Researcher: The target is structural protein P5 from Photobacterium, possibly a single domain of it: MNKNDAPRGIRNNNPLNIEFSTRNNWRGQVGSDGRFCIFQDDKFGFRAAARVLRSYQKRGINTIQSIVHTFAPSHENDSDHYANMVAKWSGYDKNKMLDVRNDDVAAKVIKAMARMEVGHKYTIGEVMEGVKLA

The starting binder is a nanobody: EVQLQASGGGLVQAGGSLRLSCAASRSLSSFRYMGWYRQAPGKQRELVASIISNGSLNYPDSVKGRFAISRDNAENTVYLQMNSLKPEDTAVYYCNTLDLANAEFWGQGTQVTVSS

This is the structural model for those sequences.
């Protein structure tokens, strides 16, 4: 599959589909597609995701359930399925309180979220390259 | 641009109640997170209540059972009902939101003073 046929997040080097705002200036952001950020490289998309999750933790949003319902608010059934899959793929219970300041924890959660967002199974190493820059 | 207008503060005796309002310039559906924070002189700003899009609520132990956050989508307004107020609740109260891009917005504060 060439890049033009790939999911939006893959084409944008934005595996978590971080939405664009002029109030945010993400490291490695090179533009937007009108709604979502475009990054120079996937690692910067993972970095942005790690910083988003850490911002959530400061607000008491620190379980997979609460993280997913904040990050991907949609019809309740869709967000519930998203959270269930992230719990399954990350290996963490959906309601366990997590510390995403820990790079390993953040990377496992973000890897699972990226799989939901773009349908691609990134390696933990690819994800970690971005997380440790956050 | 998002504007948040917090109101409803005032002077109240210990044991009393107040209801704070935060009127948003945009539909509440445009926010991932809405929260109330407070800051007393010389102290750090702290969370007192939050609500996310699925209706899930969060409260620190210091206010749990006494404070309640709610929202009115028709009025684009978030509320904080404060009951059983204590002098320790005296602070400037601020509302806070995250939009769909996770950009943060703060309202102007409203003073709450609880006399003993």
């Amino acid at each position: 599959m060439n890049k033009n046929d790939a999911p939006r997040g893959i084409r944008n080097n934005n595996p978590l589909n971080i939405e664009f705002s002029t109030r945010n200036n993400w490291r490695g952001q090179v533009g937007s597609d009108g709604r979502f950020c475009i990054f120079q490289d996937d690692k910067f998309g993972f970095r942005a995701a790690a910083r988003v999750l850490r911002s959530y933790q400061k607000r008491g949003i620190n379980t997979i359930q609460s993280i997913v319902h904040t990050f991907a608010p949609s019809h309740e059934n869709d967000s519930d399925h998203y959270a269930n899959m992230v719990a399954k793929w990350s290996g963490y219970d959906k309601n366990k309180m997590l510390d995403v300041r820990n790079d390993d924890v953040a990377a496992k959660v973000i890897k699972a979220m990226a799989r939901m967002e773009v349908g691609h199974k990134y390696t933990i190493g690819e994800v970690m390259e971005g997380v440790k820059l956050a | 641009e998002v504007q948040l207008q917090a109101s409803g503060g005032g002077l109240v005796q210990a044991g009393g109640s107040l209801r704070l309002s935060c009127a948003a310039s945009r539909s509440l559906s445009s926010f991932r997170y809405m929260g109330w924070y407070r800051q007393a002189p010389g102290k750090q700003r702290e969370l007192v209540a939050s609500i996310i899009s699925n209706g899930s609520l969060n409260y620190p132990d210091s206010v749990k059972g006494r404070f309640a956050i709610s929202r009115d989508n028709a009025e684009n307004t978030v509320y904080l009902q404060m009951n059983s107020l204590k002098p320790e609740d005296t602070a400037v109260y601020y509302c806070n939101t995250l939009d769909l891009a996770n950009a943060e917005f703060w309202g102007q504060g409203t003073q709450v003073t609880v006399s003993s």

Where do they meet?

Modeller: The target site combines helical residues, including Val52, Tyr56, Arg59 and His69 to Phe71, with loop residues around Glu19 to Asn24, Ile61 and Pro73. All three binder CDRs reach it. Numbering runs sequentially along each chain, without an antibody scheme. Every structure and outcome here is a computed prediction, not a laboratory measurement.

Researcher: Each candidate is compared with the incumbent, the best design so far. What about swapping the binder's isoleucine 52 to leucine? This CDR2 residue rests against target Ile61 and His69.

Modeller: The modelled interface deteriorates. Leucine keeps target Ile61 but trades His69 for Ser66, suggesting that shape matters here as well as hydrophobicity.

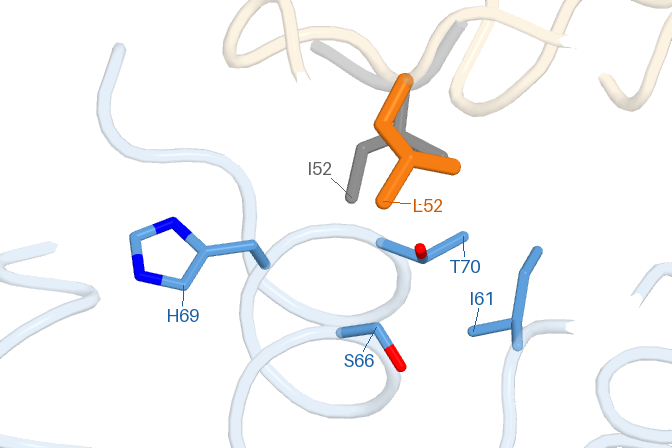
Isoleucine 52 to leucine, with the old side chain gray, the new one orange, and target Ile61, Ser66, His69 and Thr70 blue. Each close-up shows one of several predicted models, with close polar atoms joined by dashes; the discussion ignores those that don't recur across predictions.

Researcher: And alanine 101 to asparagine, in CDR3? Alanine touches target Glu19 and Ser21, and its backbone hydrogen-bonds to Asn24.

Modeller: Predicted affinity decreases sharply. No reliable pose emerges, so crowding by the larger side chain is only a guess.

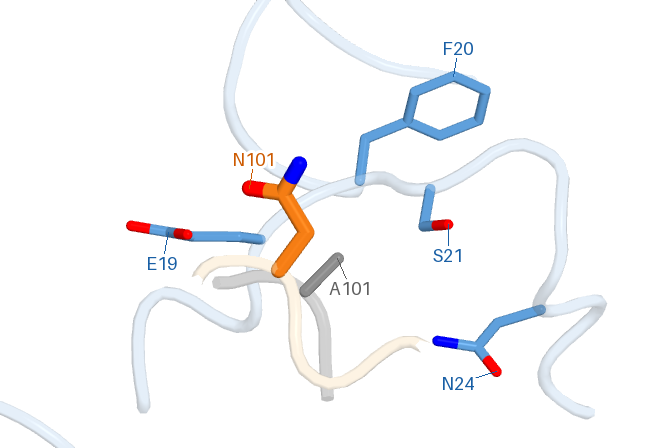
Alanine 101 to asparagine, beside target Glu19, Ser21 and Asn24.

Researcher: What about alanine 101 to histidine, against that same target loop?

Modeller: Again predicted affinity decreases steeply, and the binder cannot be placed with confidence. Both swaps are consistent with there being little room here.

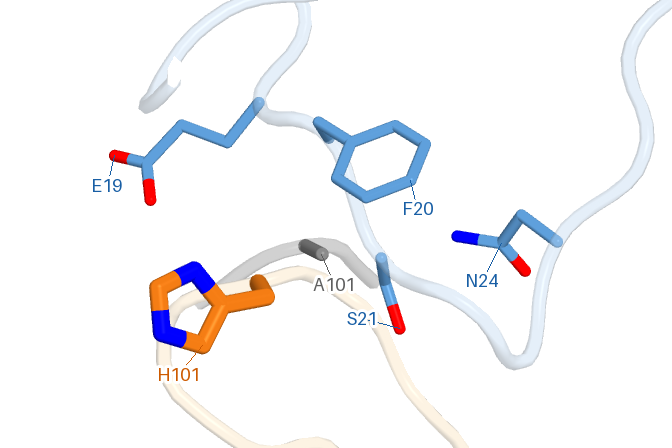
Alanine 101 to histidine, beside target Glu19, Ser21 and Asn24.

Researcher: How does alanine 103 to valine fare? This CDR3 alanine lies against target Arg23.

Modeller: The modelled interface improves, making this the incumbent. Valine still meets Arg23, perhaps covering more of its aliphatic stem. The gain comes although binder Ala101 loses contact with target Ser21, and binder Glu104 loses its backbone hydrogen bond to Arg23.

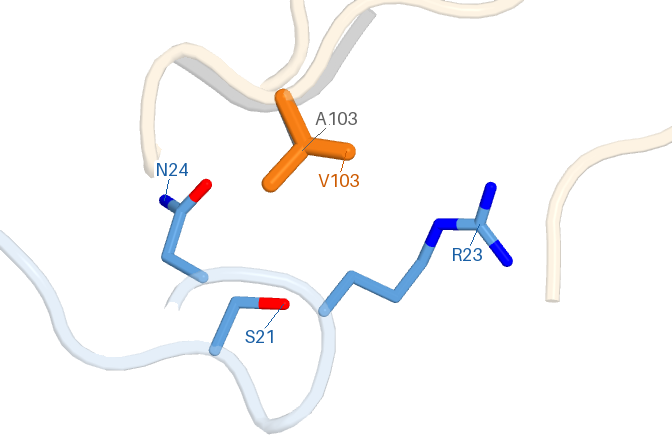
Alanine 103 to valine, with target Ser21, Arg23 and Asn24.

Researcher: And tyrosine 33 to phenylalanine, where CDR1 leans on target Arg59 and Ile61?

Modeller: Predicted affinity increases, and Phe33 is carried forward with Val103. The ring keeps the same partners, while binder Asn96 gains a hydrogen bond to target Arg59. Removing the hydroxyl may let that arginine settle more favorably.

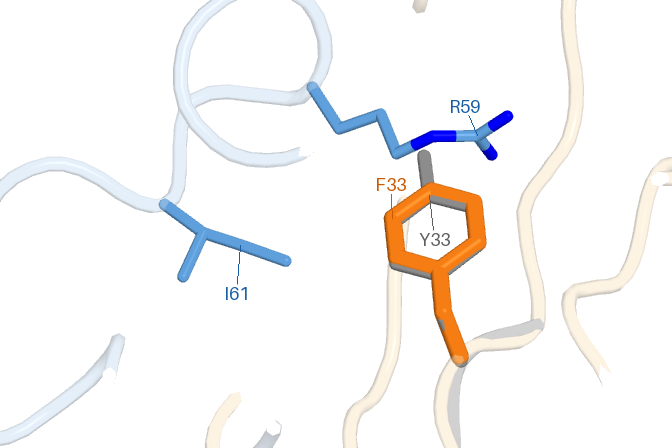
Tyrosine 33 to phenylalanine, with target Arg59 and Ile61.

Researcher: What of asparagine 102 to valine? This CDR3 asparagine touches target Val52 and Tyr56, hydrogen-bonding to the latter.

Modeller: The modelled interface deteriorates badly. Valine retains only target Val52, and new contacts from binder Arg32 to target Thr70 and Pro73 do not compensate. Losing Tyr56 probably explains it, as valine's side chain cannot hydrogen-bond.

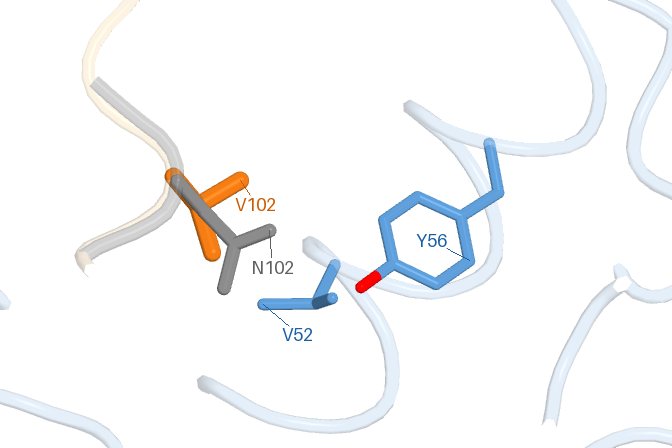
Asparagine 102 to valine, with target Val52 and Tyr56.

Researcher: Suppose valine 103 to glycine comes with glutamate 104 to isoleucine. The valine touches target Arg23, and the glutamate forms a salt bridge with target Arg59.

Modeller: There is a large decrease in predicted affinity, with no dependable pose. Glycine may loosen CDR3, and isoleucine cannot pair with a charge, but their effects cannot be separated.

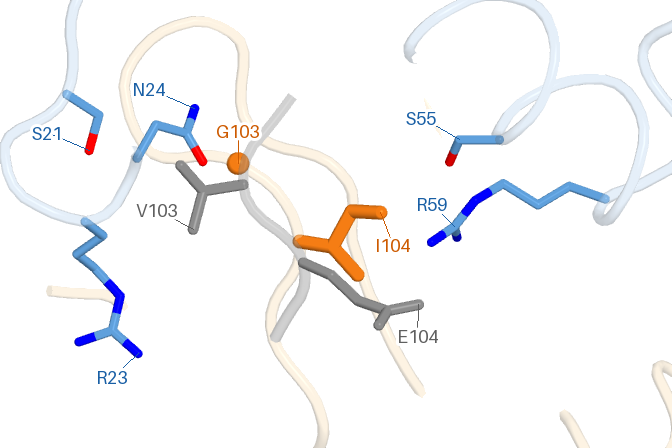
Valine 103 to glycine and glutamate 104 to isoleucine, laid onto the earlier pose near target Arg23 and Arg59.

Researcher: What about serine 53 to glycine with valine 103 to isoleucine? In the incumbent, this CDR2 serine sits against target Pro73, and the valine against Arg23.

Modeller: Predicted affinity is essentially unchanged, so the incumbent stays. Glycine only grazes target His69, isoleucine spreads over target Ser21, Arg23 and Asn24, and binder Ile52 gains target Ser66. The swaps may offset each other, or both be neutral.

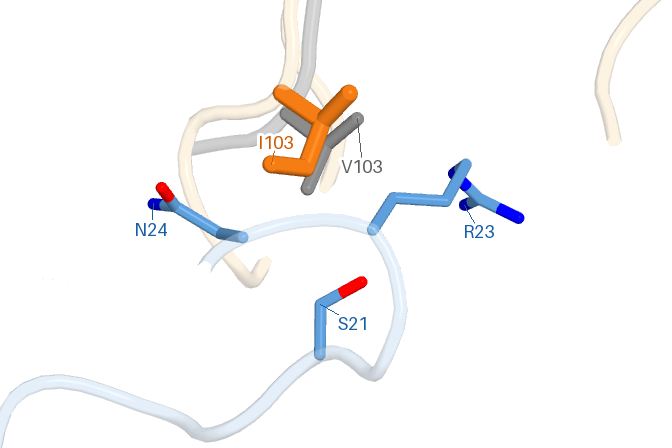
Valine 103 to isoleucine, with target Ser21, Arg23 and Asn24.

Researcher: And glutamate 104 to glutamine, at the salt bridge to target Arg59?

Modeller: The modelled interface holds steady, and glutamate stays. Glutamine hydrogen-bonds to Arg59, so a neutral polar partner appears sufficient.

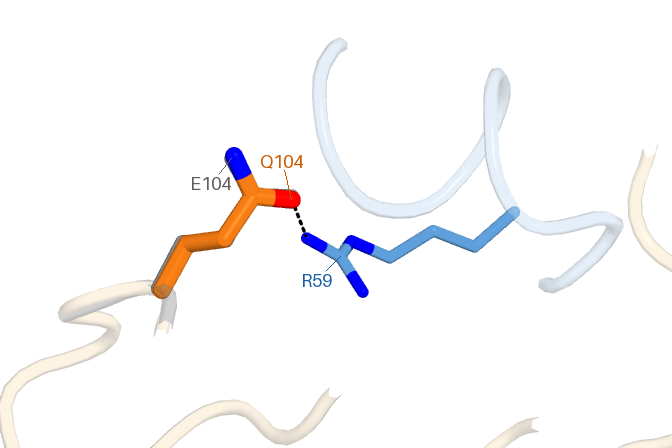
Glutamate 104 to glutamine, with target Arg59.

Researcher: How about isoleucine 52 to asparagine, at the contact with target Ile61 and His69?

Modeller: Predicted affinity decreases greatly. Asparagine merely brushes target His69 and Thr70, probably leaving hydrophobic Ile61 poorly covered.

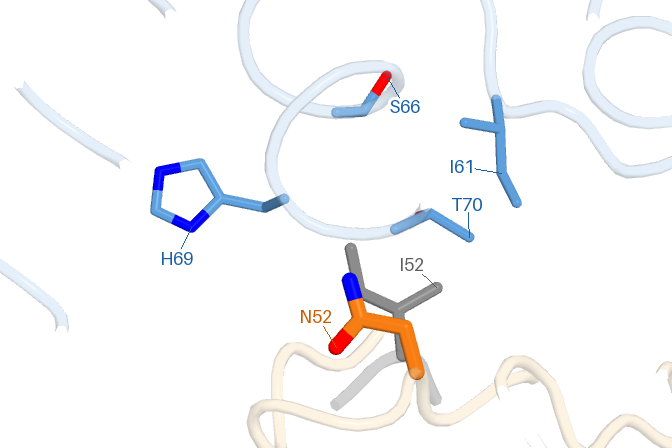
Isoleucine 52 to asparagine, with target Ile61, His69 and Thr70.

Researcher: What does phenylalanine 105 to tyrosine do? This CDR3 ring lies against target Arg23.

Modeller: Predicted affinity stays about level, and the swap is not kept. Tyrosine makes the same contact, its hydroxyl apparently adding little.

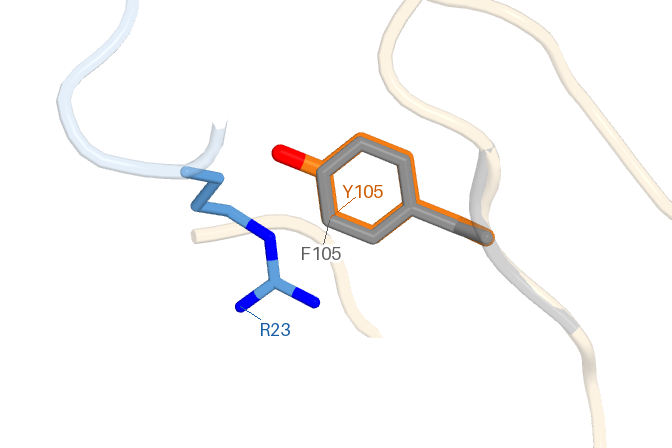
Phenylalanine 105 to tyrosine, with target Arg23.

Researcher: And asparagine 96 to lysine with leucine 98 to valine, both in CDR3? The asparagine hydrogen-bonds to target Arg59, while the leucine touches Tyr56 and Arg59.

Modeller: The modelled interface deteriorates severely, leaving the pose uncertain. Lysine could repel Arg59, and the shorter valine could fall short of its partners. Either or both may be responsible.

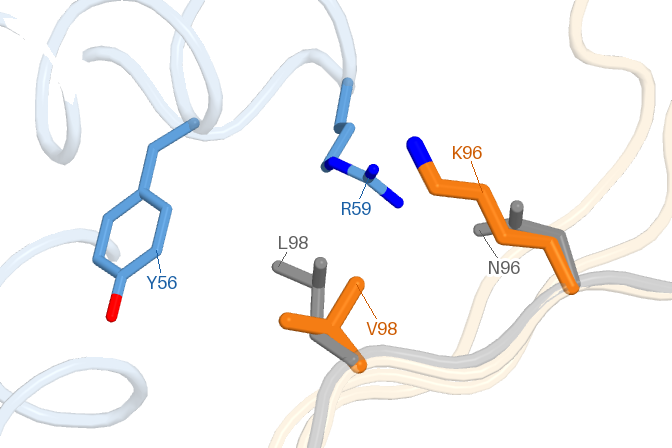
Asparagine 96 to lysine and leucine 98 to valine, laid onto the earlier pose near target Tyr56 and Arg59.

Researcher: What about isoleucine 52 to serine, again facing target Ile61 and His69?

Modeller: A steep decrease in predicted affinity follows. Serine scarcely reaches target Ile61 and Thr70. Taken with leucine and asparagine, this suggests the patch favors both isoleucine's nonpolar bulk and its branching.

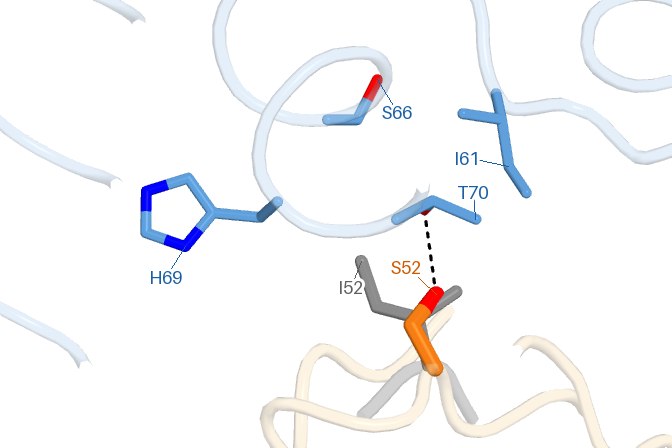
Isoleucine 52 to serine, with target Ile61, His69 and Thr70.

Researcher: And arginine 32 to tryptophan? This CDR1 arginine forms a salt bridge with target Glu19 and hydrogen-bonds to the backbone of Thr70 and Phe71.

Modeller: Predicted affinity decreases sharply, and no trustworthy arrangement appears. Tryptophan lacks arginine's charge and its fan of hydrogen-bond donors, so it probably cannot sustain that network.

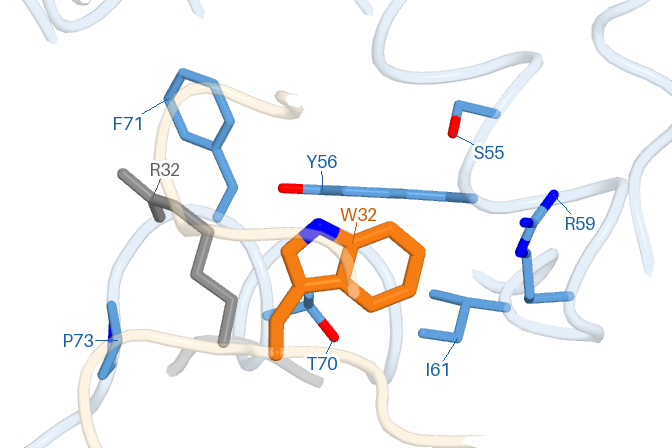
Arginine 32 to tryptophan, with target residues including Tyr56, Thr70, Phe71 and Pro73.

Researcher: How about serine 53 to phenylalanine with asparagine 96 to glutamine? The serine touches target Pro73, and the asparagine hydrogen-bonds to target Arg59.

Modeller: The modelled interface is about as good as before, so the incumbent remains. Phenylalanine keeps the Pro73 contact, while glutamine only skims Arg59. Better packing might balance the lost hydrogen bond, or neither may matter much.

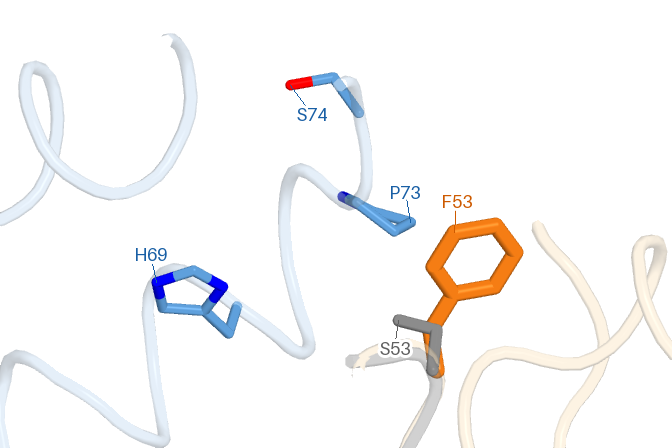
Serine 53 to phenylalanine, with target His69, Pro73 and Ser74.

Researcher: What of serine 53 to arginine with asparagine 102 to histidine? The serine meets target Pro73; the asparagine touches target Val52 and Tyr56 and hydrogen-bonds to that tyrosine.

Modeller: The modelled interface improves, and both swaps enter the incumbent. Arginine lies along target Thr70 and Pro73 and hydrogen-bonds to the Ala72 backbone. Histidine preserves asparagine's contacts, including the hydrogen bond, and adds target Phe71. Both plausibly extend the interface, but neither can be credited alone.

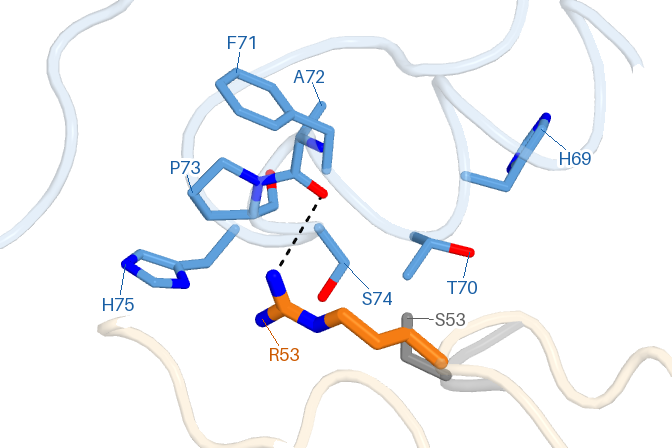
Serine 53 to arginine, with target residues including Thr70, Ala72 and Pro73.

Researcher: And phenylalanine 33 to asparagine with isoleucine 52 to leucine? The ring rests on target Arg59 and Ile61, the isoleucine on Ile61 and His69.

Modeller: Predicted affinity decreases greatly. Both new residues touch target Ile61, asparagine hydrogen-bonds to target Arg59, and binder Ser50 gains a hydrogen bond to that arginine's backbone. However, binder Leu52 and Asn54 lose their packing against target His69. Leucine was already unfavorable alone, and removing the ring may compound that, though this swap is not isolated.

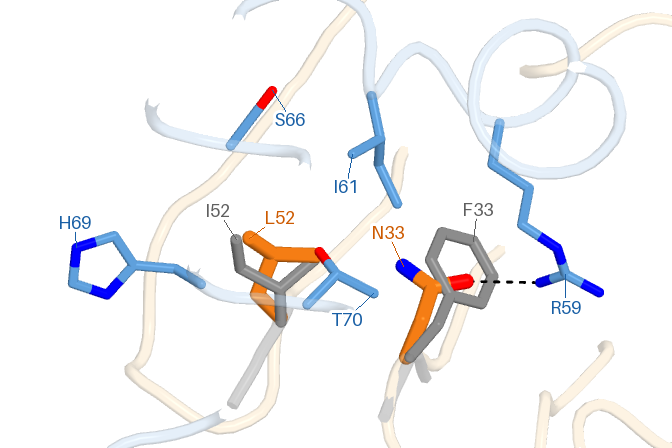
Phenylalanine 33 to asparagine and isoleucine 52 to leucine, with target Arg59, Ile61 and His69.

Researcher: Which design comes out best overall?

Modeller: The one combining tyrosine 33 to phenylalanine, serine 53 to arginine, asparagine 102 to histidine and alanine 103 to valine: EVQLQASGGGLVQAGGSLRLSCAASRSLSSFRFMGWYRQAPGKQRELVASIIRNGSLNYPDSVKGRFAISRDNAENTVYLQMNSLKPEDTAVYYCNTLDLAHVEFWGQGTQVTVSS

Its modelled interface is confidently placed and greatly improved over the start.

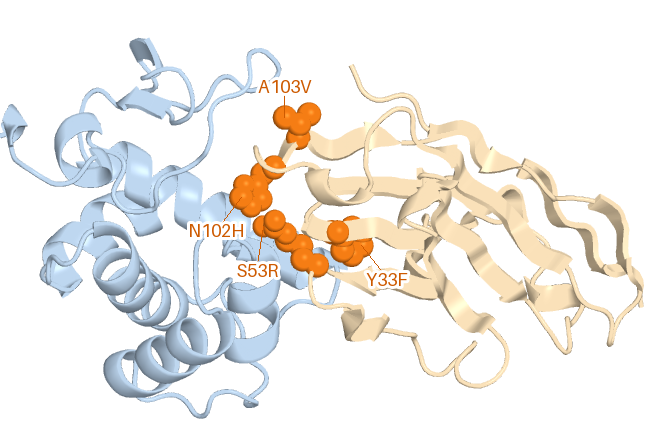
The whole final complex, with the target pale blue, the binder pale orange, and side chains that differ from the start as orange spheres.

Researcher: So what does this target want from a binder?

Modeller: The predictions favor arginine at binder position 32, linking target Glu19 to the backbone of Thr70 and Phe71. They favor nonpolar cover for target Ile61 from binder Phe33 and Ile52, the latter also reaching target His69. In CDR3, they favor a small alanine at 101, a hydrogen-bonding partner for target Tyr56 at 102, and a branched hydrophobic residue at 103 against target Arg23. Binder His102 and Arg53 are favored as a pair, although position 53 seems tolerant in combined swaps.

Around target Arg59, the best design keeps binder Asn96, Leu98 and Glu104, with glutamine serving about equally at 104. Either phenylalanine or tyrosine suits binder position 105.

The predictions argue against enlarging the binder's Ala101, replacing Ile52 with leucine or a small polar residue, and putting valine at 102 or tryptophan at 32. Less certainly, because the evidence comes from paired swaps, they also discourage removing the ring at 33, placing positive charge beside target Arg59, or stripping CDR3 of its packing and polar contacts with the target's arginines.